The starting design is an antibody Fv modelled against Enhancer of rudimentary homolog from Galdieria. It sits across two helical stretches of the target and the loop between them.

Target: MGFSPVLVLVQWNRNKSSKTFYEYPSLEEALQGLCSWYENQLRQVQPHLVRIRYEANDLLHFLQQLTQLECLLYDSREGKYIPYGKEWIKQRMLGFLTRKANMK

Starting design: VH: EVQLQQSGVELVRAGSSVKMSCKASGYTFTEYAMNWVKQRPGQGLEWIGYNYLLEGSTTYNEKFKGKTTLTVDKSSNTAYMQLRSLTSEDSAVYFCARDLSKYTMLRFGYWGQGTTLTVSS VL: DIQMTQIPSSLSASLGDRVSISCRASQDVGFARNWYQQKPDGTIKLLIYFIRFLHSGVPSRFSGSGSGTDYSLTISNLEQEDIATYFCQQLSNGQYTFGGGTKLEIK

Predicted starting complex, target first:
Amino acid sequence: MGFSPVLVLVQWNRNKSSKTFYEYPSLEEALQGLCSWYENQLRQVQPHLVRIRYEANDLLHFLQQLTQLECLLYDSREGKYIPYGKEWIKQRMLGFLTRKANMK
Amino acid sequence: EVQLQQSGVELVRAGSSVKMSCKASGYTFTEYAMNWVKQRPGQGLEWIGYNYLLEGSTTYNEKFKGKTTLTVDKSSNTAYMQLRSLTSEDSAVYFCARDLSKYTMLRFGYWGQGTTLTVSS
Amino acid sequence: DIQMTQIPSSLSASLGDRVSISCRASQDVGFARNWYQQKPDGTIKLLIYFIRFLHSGVPSRFSGSGSGTDYSLTISNLEQEDIATYFCQQLSNGQYTFGGGTKLEIK
């Protein structure tokens, strides 16, 4: 009780004050959260577009540019968070986006 | 292969209007934005605006509102830019450029060869 | 309005040299920052997008880096075909802004 299953640690740019973390109840919600971050960036740079759509590869490049990005999964058996880096996140993101496309 | 073929050199009088074209081939014209860019001699590039056919919208750089009209002809896969009330400040090379992605307008992946406009008094 | 400063405005270097061109925005505009090459005949190509990713067909001697307000284009092992003018670009709030350009000459 009190431990979020998933934490996402992020540093948006080289300014250390951009470092923060987000809590999610599942990996799928964390991956959706990353998509929402990119979608918010797209809205900021392209405010004239009615719909936000994008190619998976562009999202992956956006994630690769972040100064820091780690996904921490709580392992209740070990009582600790297990960190996963950008490459692991990108692979899980590809699977997640594929599943979302097939559901539509 | 994606190709953008622009109309030829234009020599026009100050005060008149001109309409230049950009004919697209090698892709589905109606799925991508077409941008226009101005380059004056010895100066950098200025973005003018785009037509985004997937949404049916047109967006202008505020500096060029009132000066330009961007249109498309879907049947001929051709984008047009009209400049009105021409002055010597409008003498430039004008490029059309397609975005790399059909969903986002983030980078100009394909460029036409440019149309040179000379405005005479 | 976001100001763009591209430095230097011109650059002379030798074949095989490594050169860098920088752009500074007046404020941090995020990830949508690109580099274009304009050859002497006037043709323009996308080189690098989103600060560091090479567009298809661009030689690996081109690279991009940066964060915050500053970003740069580096060309290593200069070749004759690299004679061109280089422009940075950024997208913010629906507006594209280009740097003033850097004319590269091989001496």

Residues are numbered sequentially along each chain, not by an antibody scheme. The heavy chain mainly holds the loop: heavy-chain E55 hydrogen-bonds to the backbone of target V50 and R51, and heavy-chain Y103 lies against target R53, Y54 and E55. The light chain covers the helices, around target V45 and H61. All structures and outcomes here are computational, with each verdict coming from a predicted interface and not from an assay. Each mutant is made from the reference, the best design so far, and compared with it.

## Mutant 1

Heavy-chain Y52F alters a ring resting on target L49, and light-chain N93S replaces a residue sharing a backbone hydrogen bond with target Q44. Predicted binding is weaker. The phenylalanine still meets L49, but the serine loses the bond, and light-chain Y49 leaves target H61. A loosened light chain may be responsible.

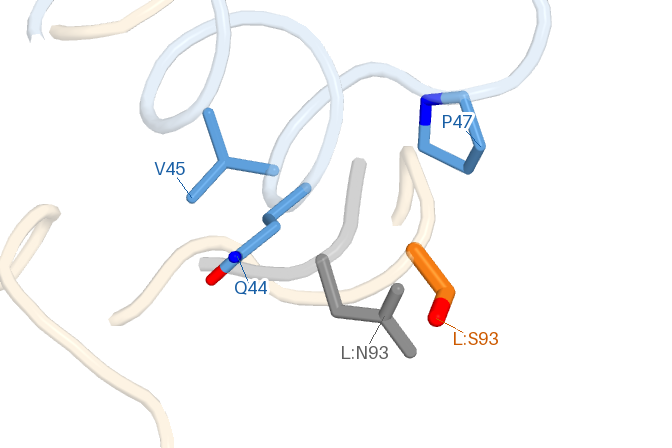
Light-chain N93S near target Q44, V45 and P47, with the old side chain gray, the new one orange and target residues blue. Dashes in these pictures mark polar contacts in a single prediction; the discussion ignores those that don't recur across predictions.

## Mutant 2

Heavy-chain M105P replaces a methionine lying against target L49, while light-chain I51L changes a residue grazing target Q65. The pair ranks better and becomes the reference. Proline keeps the L49 contact and adds a backbone hydrogen bond to target Q46, and heavy-chain T104 now bonds to the backbone of target R53. Proline may brace CDR-H3 in a useful shape, though its effect is not isolated.

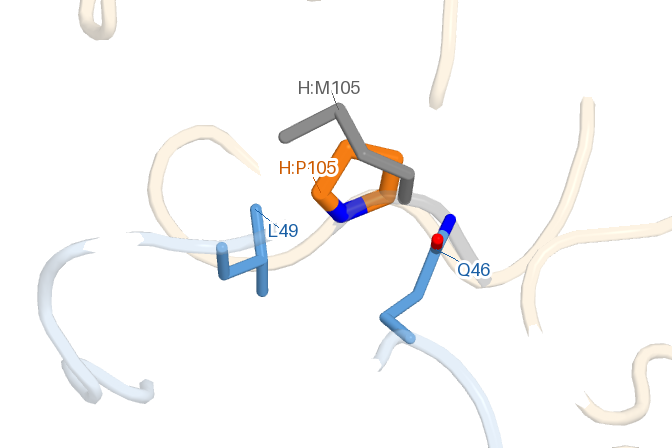
Heavy-chain M105P beside target Q46 and L49.

## Mutant 3

Light-chain R52L removes an arginine skimming target Q64 and Q65. Light-chain G94A adds a methyl group where the backbone bonds to that of target V45. Computed binding goes down sharply. The antibody cannot be placed reliably, so no contacts are available to explain the loss.

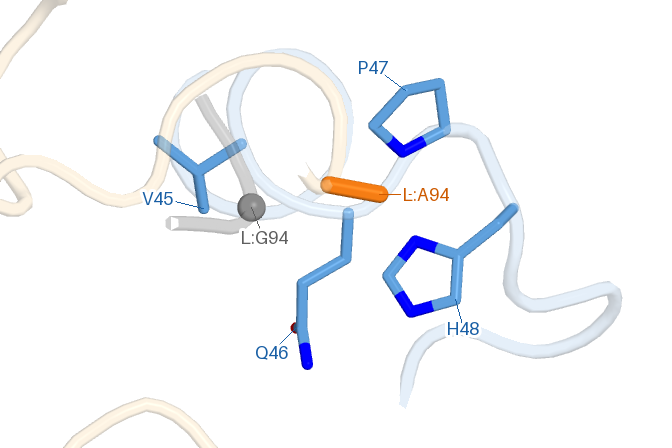
Light-chain G94A with target V45, Q46, P47 and H48.

## Mutant 4

Heavy-chain S101R puts a positive charge where serine brushes target E55 and D58, and light-chain F53Y adds a hydroxyl to a ring against target H61 and Q64. The ranking is essentially unchanged, and the reference stays. Arginine forms salt bridges with both acids, while tyrosine keeps only H61. The cost of stripping water from the charges may offset their pairing.

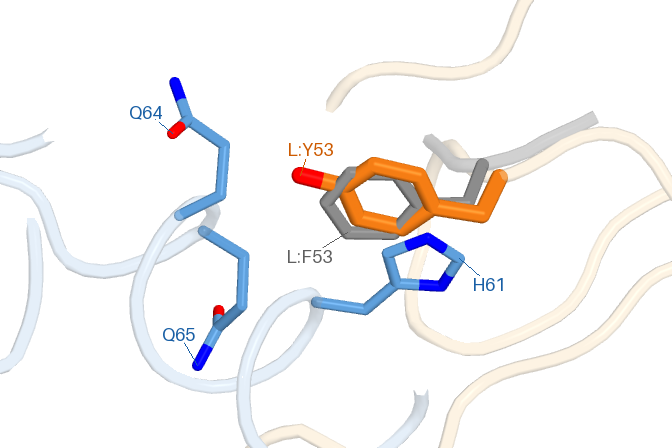
Light-chain F53Y near target H61, Q64 and Q65.

## Mutant 5

Light-chain D28N and R52S neutralize two residues with only glancing contacts, the first with target N13 and the second with target Q64 and Q65. Predicted binding is about the same, and neither is kept. The new residues have no lasting target contact, and these charges seem to contribute little in this reference.

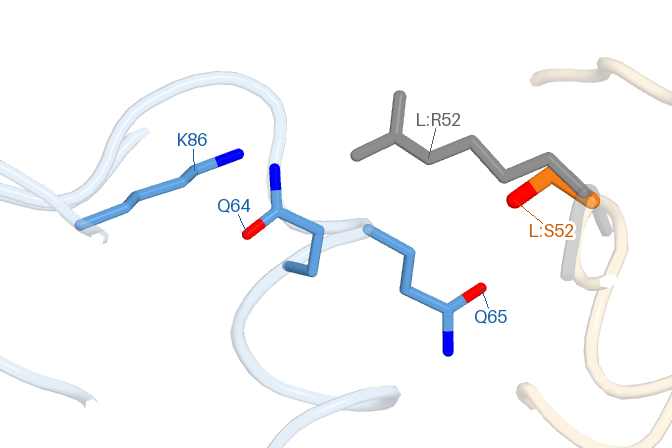
Light-chain R52S with target Q64, Q65 and K86.

## Mutant 6

Heavy-chain Y103I, at the ring along target R53 to E55, joins light-chain F31Y, L91S and G94S. Light-chain F31 nestles among target Y38, Q41, L42, V45 and F62, while L91 and G94 of that chain both engage target V45. The modelled interface deteriorates badly, leaving no dependable pose. Disturbing several anchors at once is a likely cause.

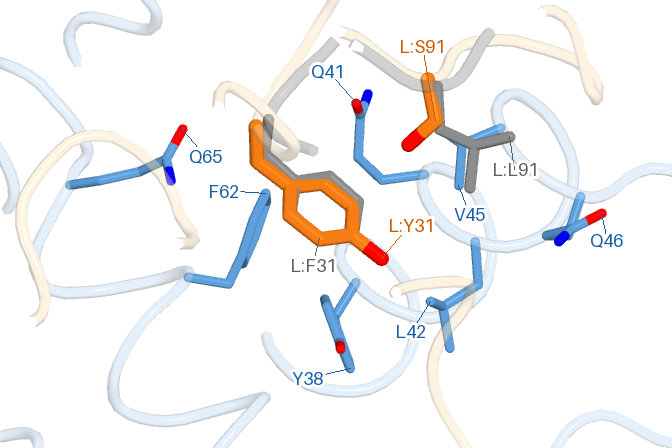
Light-chain F31Y and L91S, laid onto the earlier design's pose, near target Y38, V45, Q46 and F62.

## Mutant 7

Heavy-chain Y103L, P105Q and L106F change residues touching target R53 to E55, Q46 and L49, and L42, respectively. Light-chain G94V changes a backbone partner of target V45. This mutant ranks far worse, and its placement is uncertain. CDR-H3 may lose its fit to the loop, but no single substitution can be blamed.

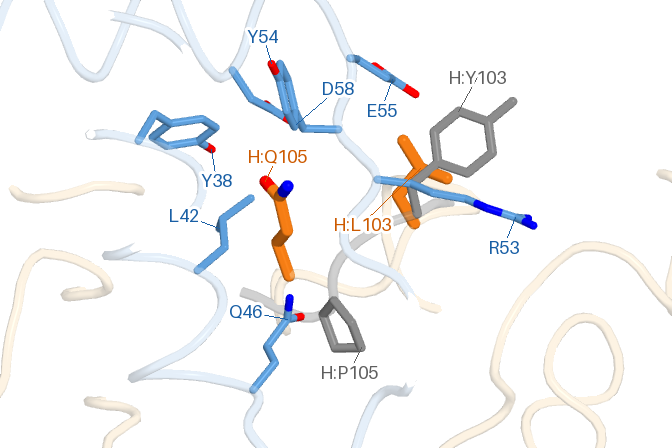
Heavy-chain Y103L and P105Q with target Q46, R53, Y54 and E55.

## Mutant 8

Heavy-chain L54K replaces a leucine against target R53, and heavy-chain R107L replaces the salt-bridge partner of target D58. Together they are predicted to diminish binding greatly, and no trustworthy pose emerges. Charge offers a plausible explanation, since an attractive pair is removed and a lysine is placed by a target arginine.

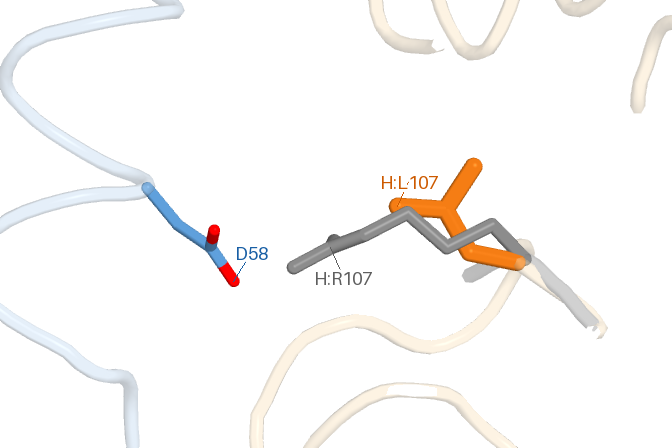
Heavy-chain R107L, laid onto the earlier design's pose, beside target D58.

## Mutant 9

Light-chain R33S changes a residue with no consistent target contact, and light-chain S92M lengthens one just reaching target Q44 and V45. Predicted binding is much weaker. Methionine settles against both, but heavy-chain T104 and P105 lose their hydrogen bonds to target R53 and Q46. The local gain apparently comes at the expense of CDR-H3.

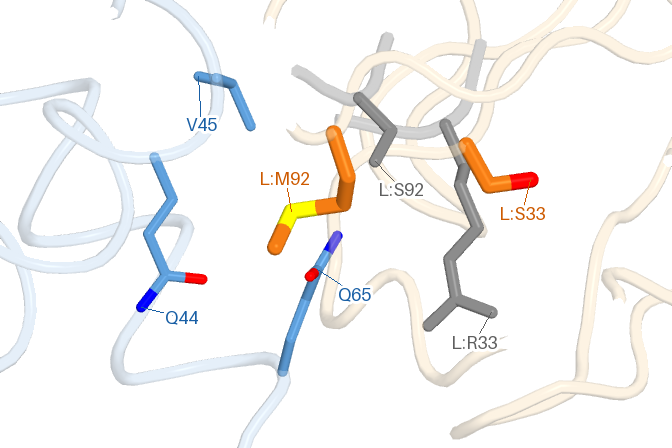
Light-chain S92M and R33S with target Q44, V45 and Q65.

## Mutant 10

Light-chain A32V enlarges a residue grazing target V45, and light-chain F53N puts an amide in place of the ring on target H61 and Q64. The modelled interface improves, making this the reference. Valine rests on V45, and asparagine hydrogen-bonds to the H61 backbone. Light-chain R33 and R52 also gain bonds to target Q65. Both fuller nonpolar packing and better polar pairing may contribute.

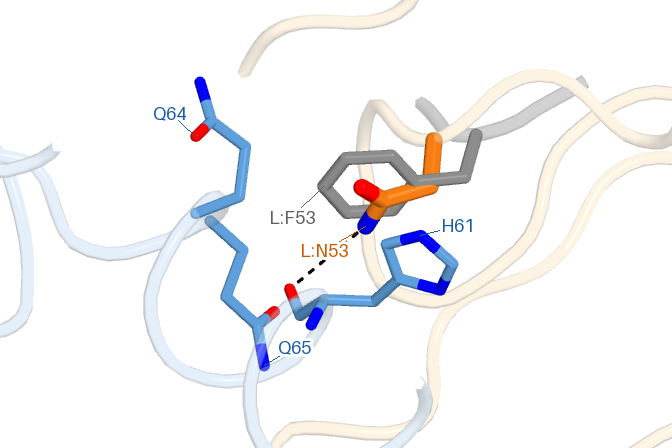
Light-chain F53N beside target H61, Q64 and Q65.

## Mutant 11

The light chain takes G30F, Y49R, F50S and G94A. Its G30 brushes target V45, Y49 bonds to target H61, F50 lies on target D58 and H61, and G94 bonds to the V45 backbone. Computed binding goes down. The new phenylalanine makes only faint contact, and positions 49 and 50 no longer cover H61. Alanine preserves the backbone bond, so losing the two rings is the more likely cause.

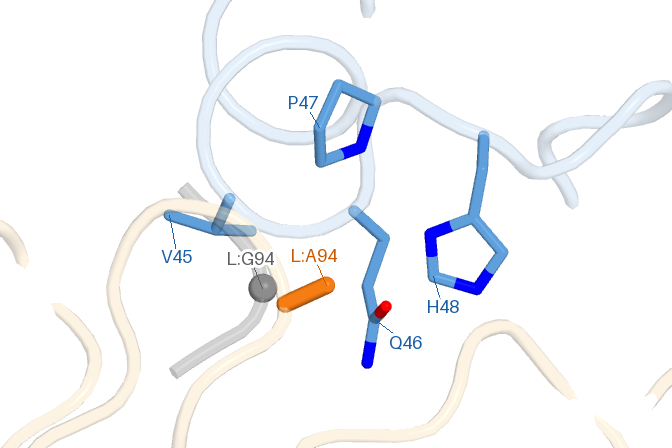
Light-chain G94A near target V45, Q46, P47 and H48.

## Mutant 12

Light-chain F31H changes the ring among target W12, Y38, Q41, L42, V45 and F62, and light-chain F50L changes the one on target D58 and H61. The result ranks worse. Histidine retains only Y38, Q41 and F62, while leucine gives up H61 but gains a backbone bond to target Q65. Phenylalanine probably fills one or both sites better.

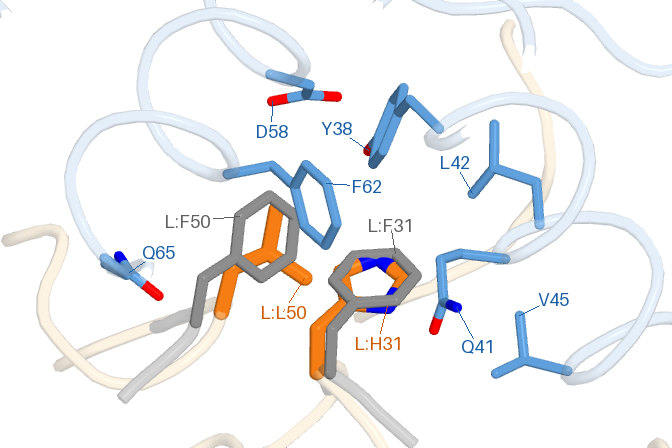
Light-chain F31H and F50L with target Y38, Q41, D58 and F62.

## Mutant 13

Light-chain R52Q replaces an arginine bonded to the backbone of target Q65, and light-chain L91G deletes a side chain against target V45 and Q46. The modelled interface deteriorates. Glutamine finds an alternative bond to the target Q64 backbone, but glycine scarcely reaches V45, and heavy-chain T104 loses its backbone pairing with target R53. The gap left by leucine is a plausible cause.

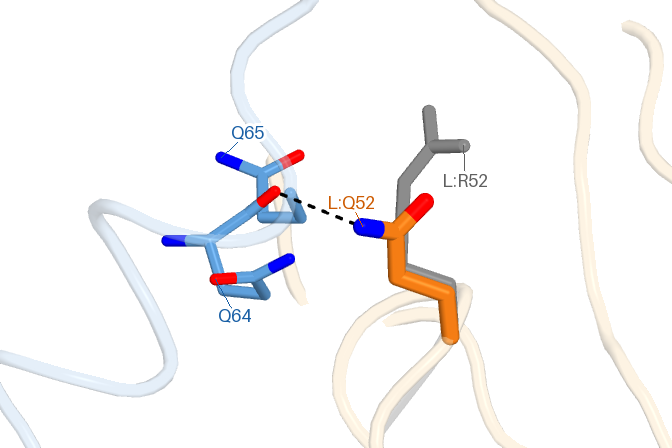
Light-chain R52Q beside target Q64 and Q65.

## Mutant 14

Heavy-chain R107Y, at the salt bridge to target D58, comes with light-chain F31Y, R52E and Y96R. These three light-chain positions respectively sit in the patch around target F62, bond to target Q65 and graze target Q46. Predicted binding is far weaker, with no reliable pose. Both mutants lacking heavy-chain R107 end this way, which suggests that its salt bridge matters, though neither isolates it.

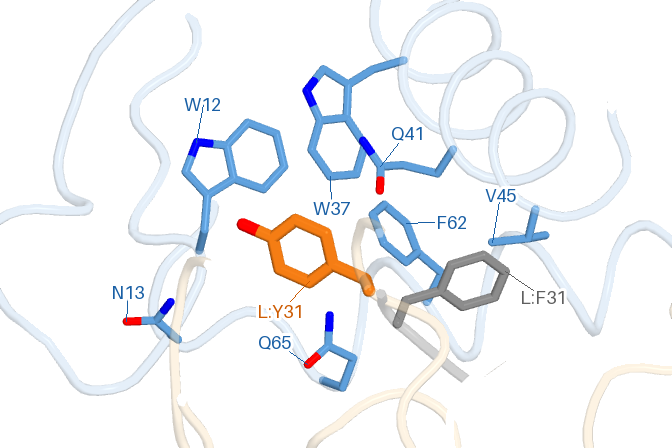
Light-chain F31Y with target W12, Q41, V45 and F62.

## Mutant 15

Heavy-chain K102R changes a lysine with no stable target contact. Light-chain R33L, Y49H and R52K replace hydrogen-bond partners of target Q65, H61 and the Q65 backbone, respectively. Computed binding goes up, and all four substitutions enter the reference. The new arginine forms a salt bridge and a backbone hydrogen bond with target E55, and heavy-chain S101 bonds to target D58. The replaced light-chain residues' bonds are lost, although histidine still touches H61 and lysine Q65. The CDR-H3 gains appear to outweigh those losses.

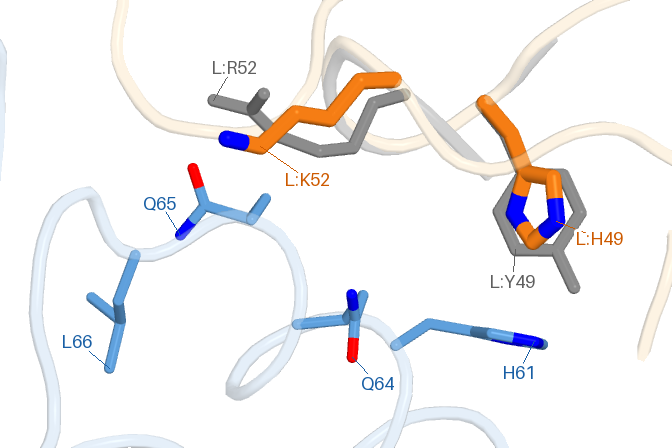
Light-chain R52K and Y49H near target H61, Q64, Q65 and L66.

## Mutant 16

Light-chain L51I and K52R restore two starting residues. Both positions touch target Q65, and the lysine also lies near the like charge of target K86. Computed binding holds about level, so the reference stands. Arginine keeps Q65 without the close approach to K86, while isoleucine loosens its contact. These small effects may cancel.

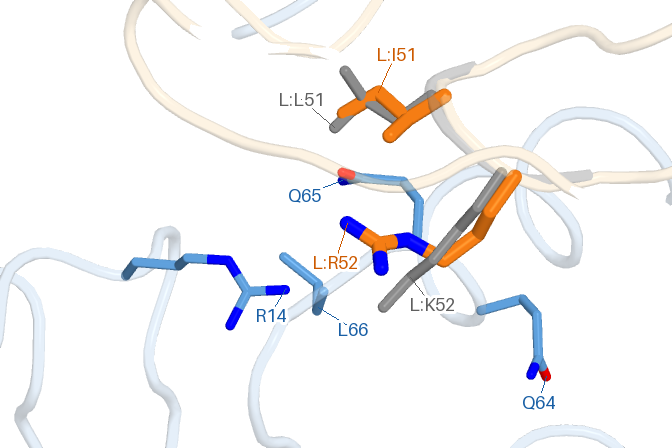
Light-chain K52R and L51I with target R14, Q64, Q65 and L66.

## Mutant 17

Light-chain S92G trims a residue skimming target V45, and light-chain G94L adds bulk where the backbone bonds to V45. The pair is predicted to diminish binding. Leucine reaches target H48 but loses the bond, and heavy-chain E55 lets go of target V50. The larger side chain may shift how the target loop is held.

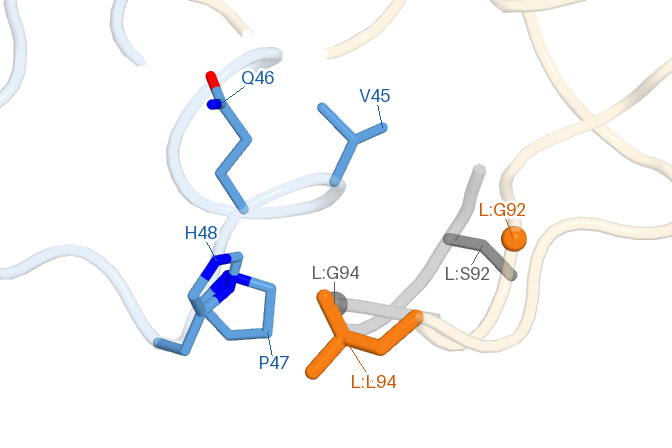
Light-chain G94L and S92G near target V45, Q46, P47 and H48.

## The resulting design

Mutant 15 is the best overall and ranks far better than the start, with a confidently predicted interface. It carries heavy-chain K102R and M105P, and light-chain A32V, R33L, Y49H, I51L, R52K and F53N.

Final design: VH: EVQLQQSGVELVRAGSSVKMSCKASGYTFTEYAMNWVKQRPGQGLEWIGYNYLLEGSTTYNEKFKGKTTLTVDKSSNTAYMQLRSLTSEDSAVYFCARDLSRYTPLRFGYWGQGTTLTVSS VL: DIQMTQIPSSLSASLGDRVSISCRASQDVGFVLNWYQQKPDGTIKLLIHFLKNLHSGVPSRFSGSGSGTDYSLTISNLEQEDIATYFCQQLSNGQYTFGGGTKLEIK

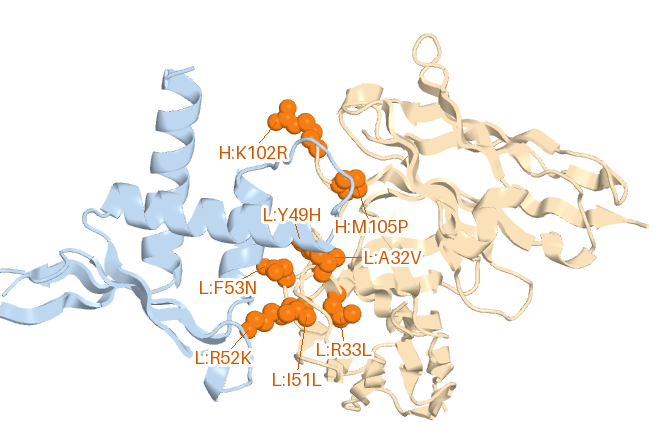
The whole final complex, with the target pale blue, the binder pale orange and side chains that differ from the start as orange spheres.

## What this target wants

Every mutant combines substitutions, so preferences at single positions are inferences. Along the target loop, the predictions favor backbone hydrogen bonding through heavy-chain E55, T104 and P105, with a tyrosine at heavy-chain 103. They also favor arginines at heavy-chain 102 and 107, facing target E55 and D58. An arginine at heavy-chain 101 brings no evident gain in the pairing tried.

On the helices, the predictions favor phenylalanine at light-chain 31 against target Y38 and F62, and aliphatic side chains at light-chain 32 and 91 around target V45. Target H61 is best served by rings at light-chain 49 and 50 and a small amide at 53. Light-chain 52 appears to tolerate several polar residues, while glycine remains the safest choice at light-chain 94.

The changes to avoid, by these predictions, are removing the charge at heavy-chain 107, making light-chain 31 more polar, shrinking light-chain 91 and crowding light-chain 94. Extra packing is unlikely to help if it costs the heavy chain its hydrogen bonds to the target loop.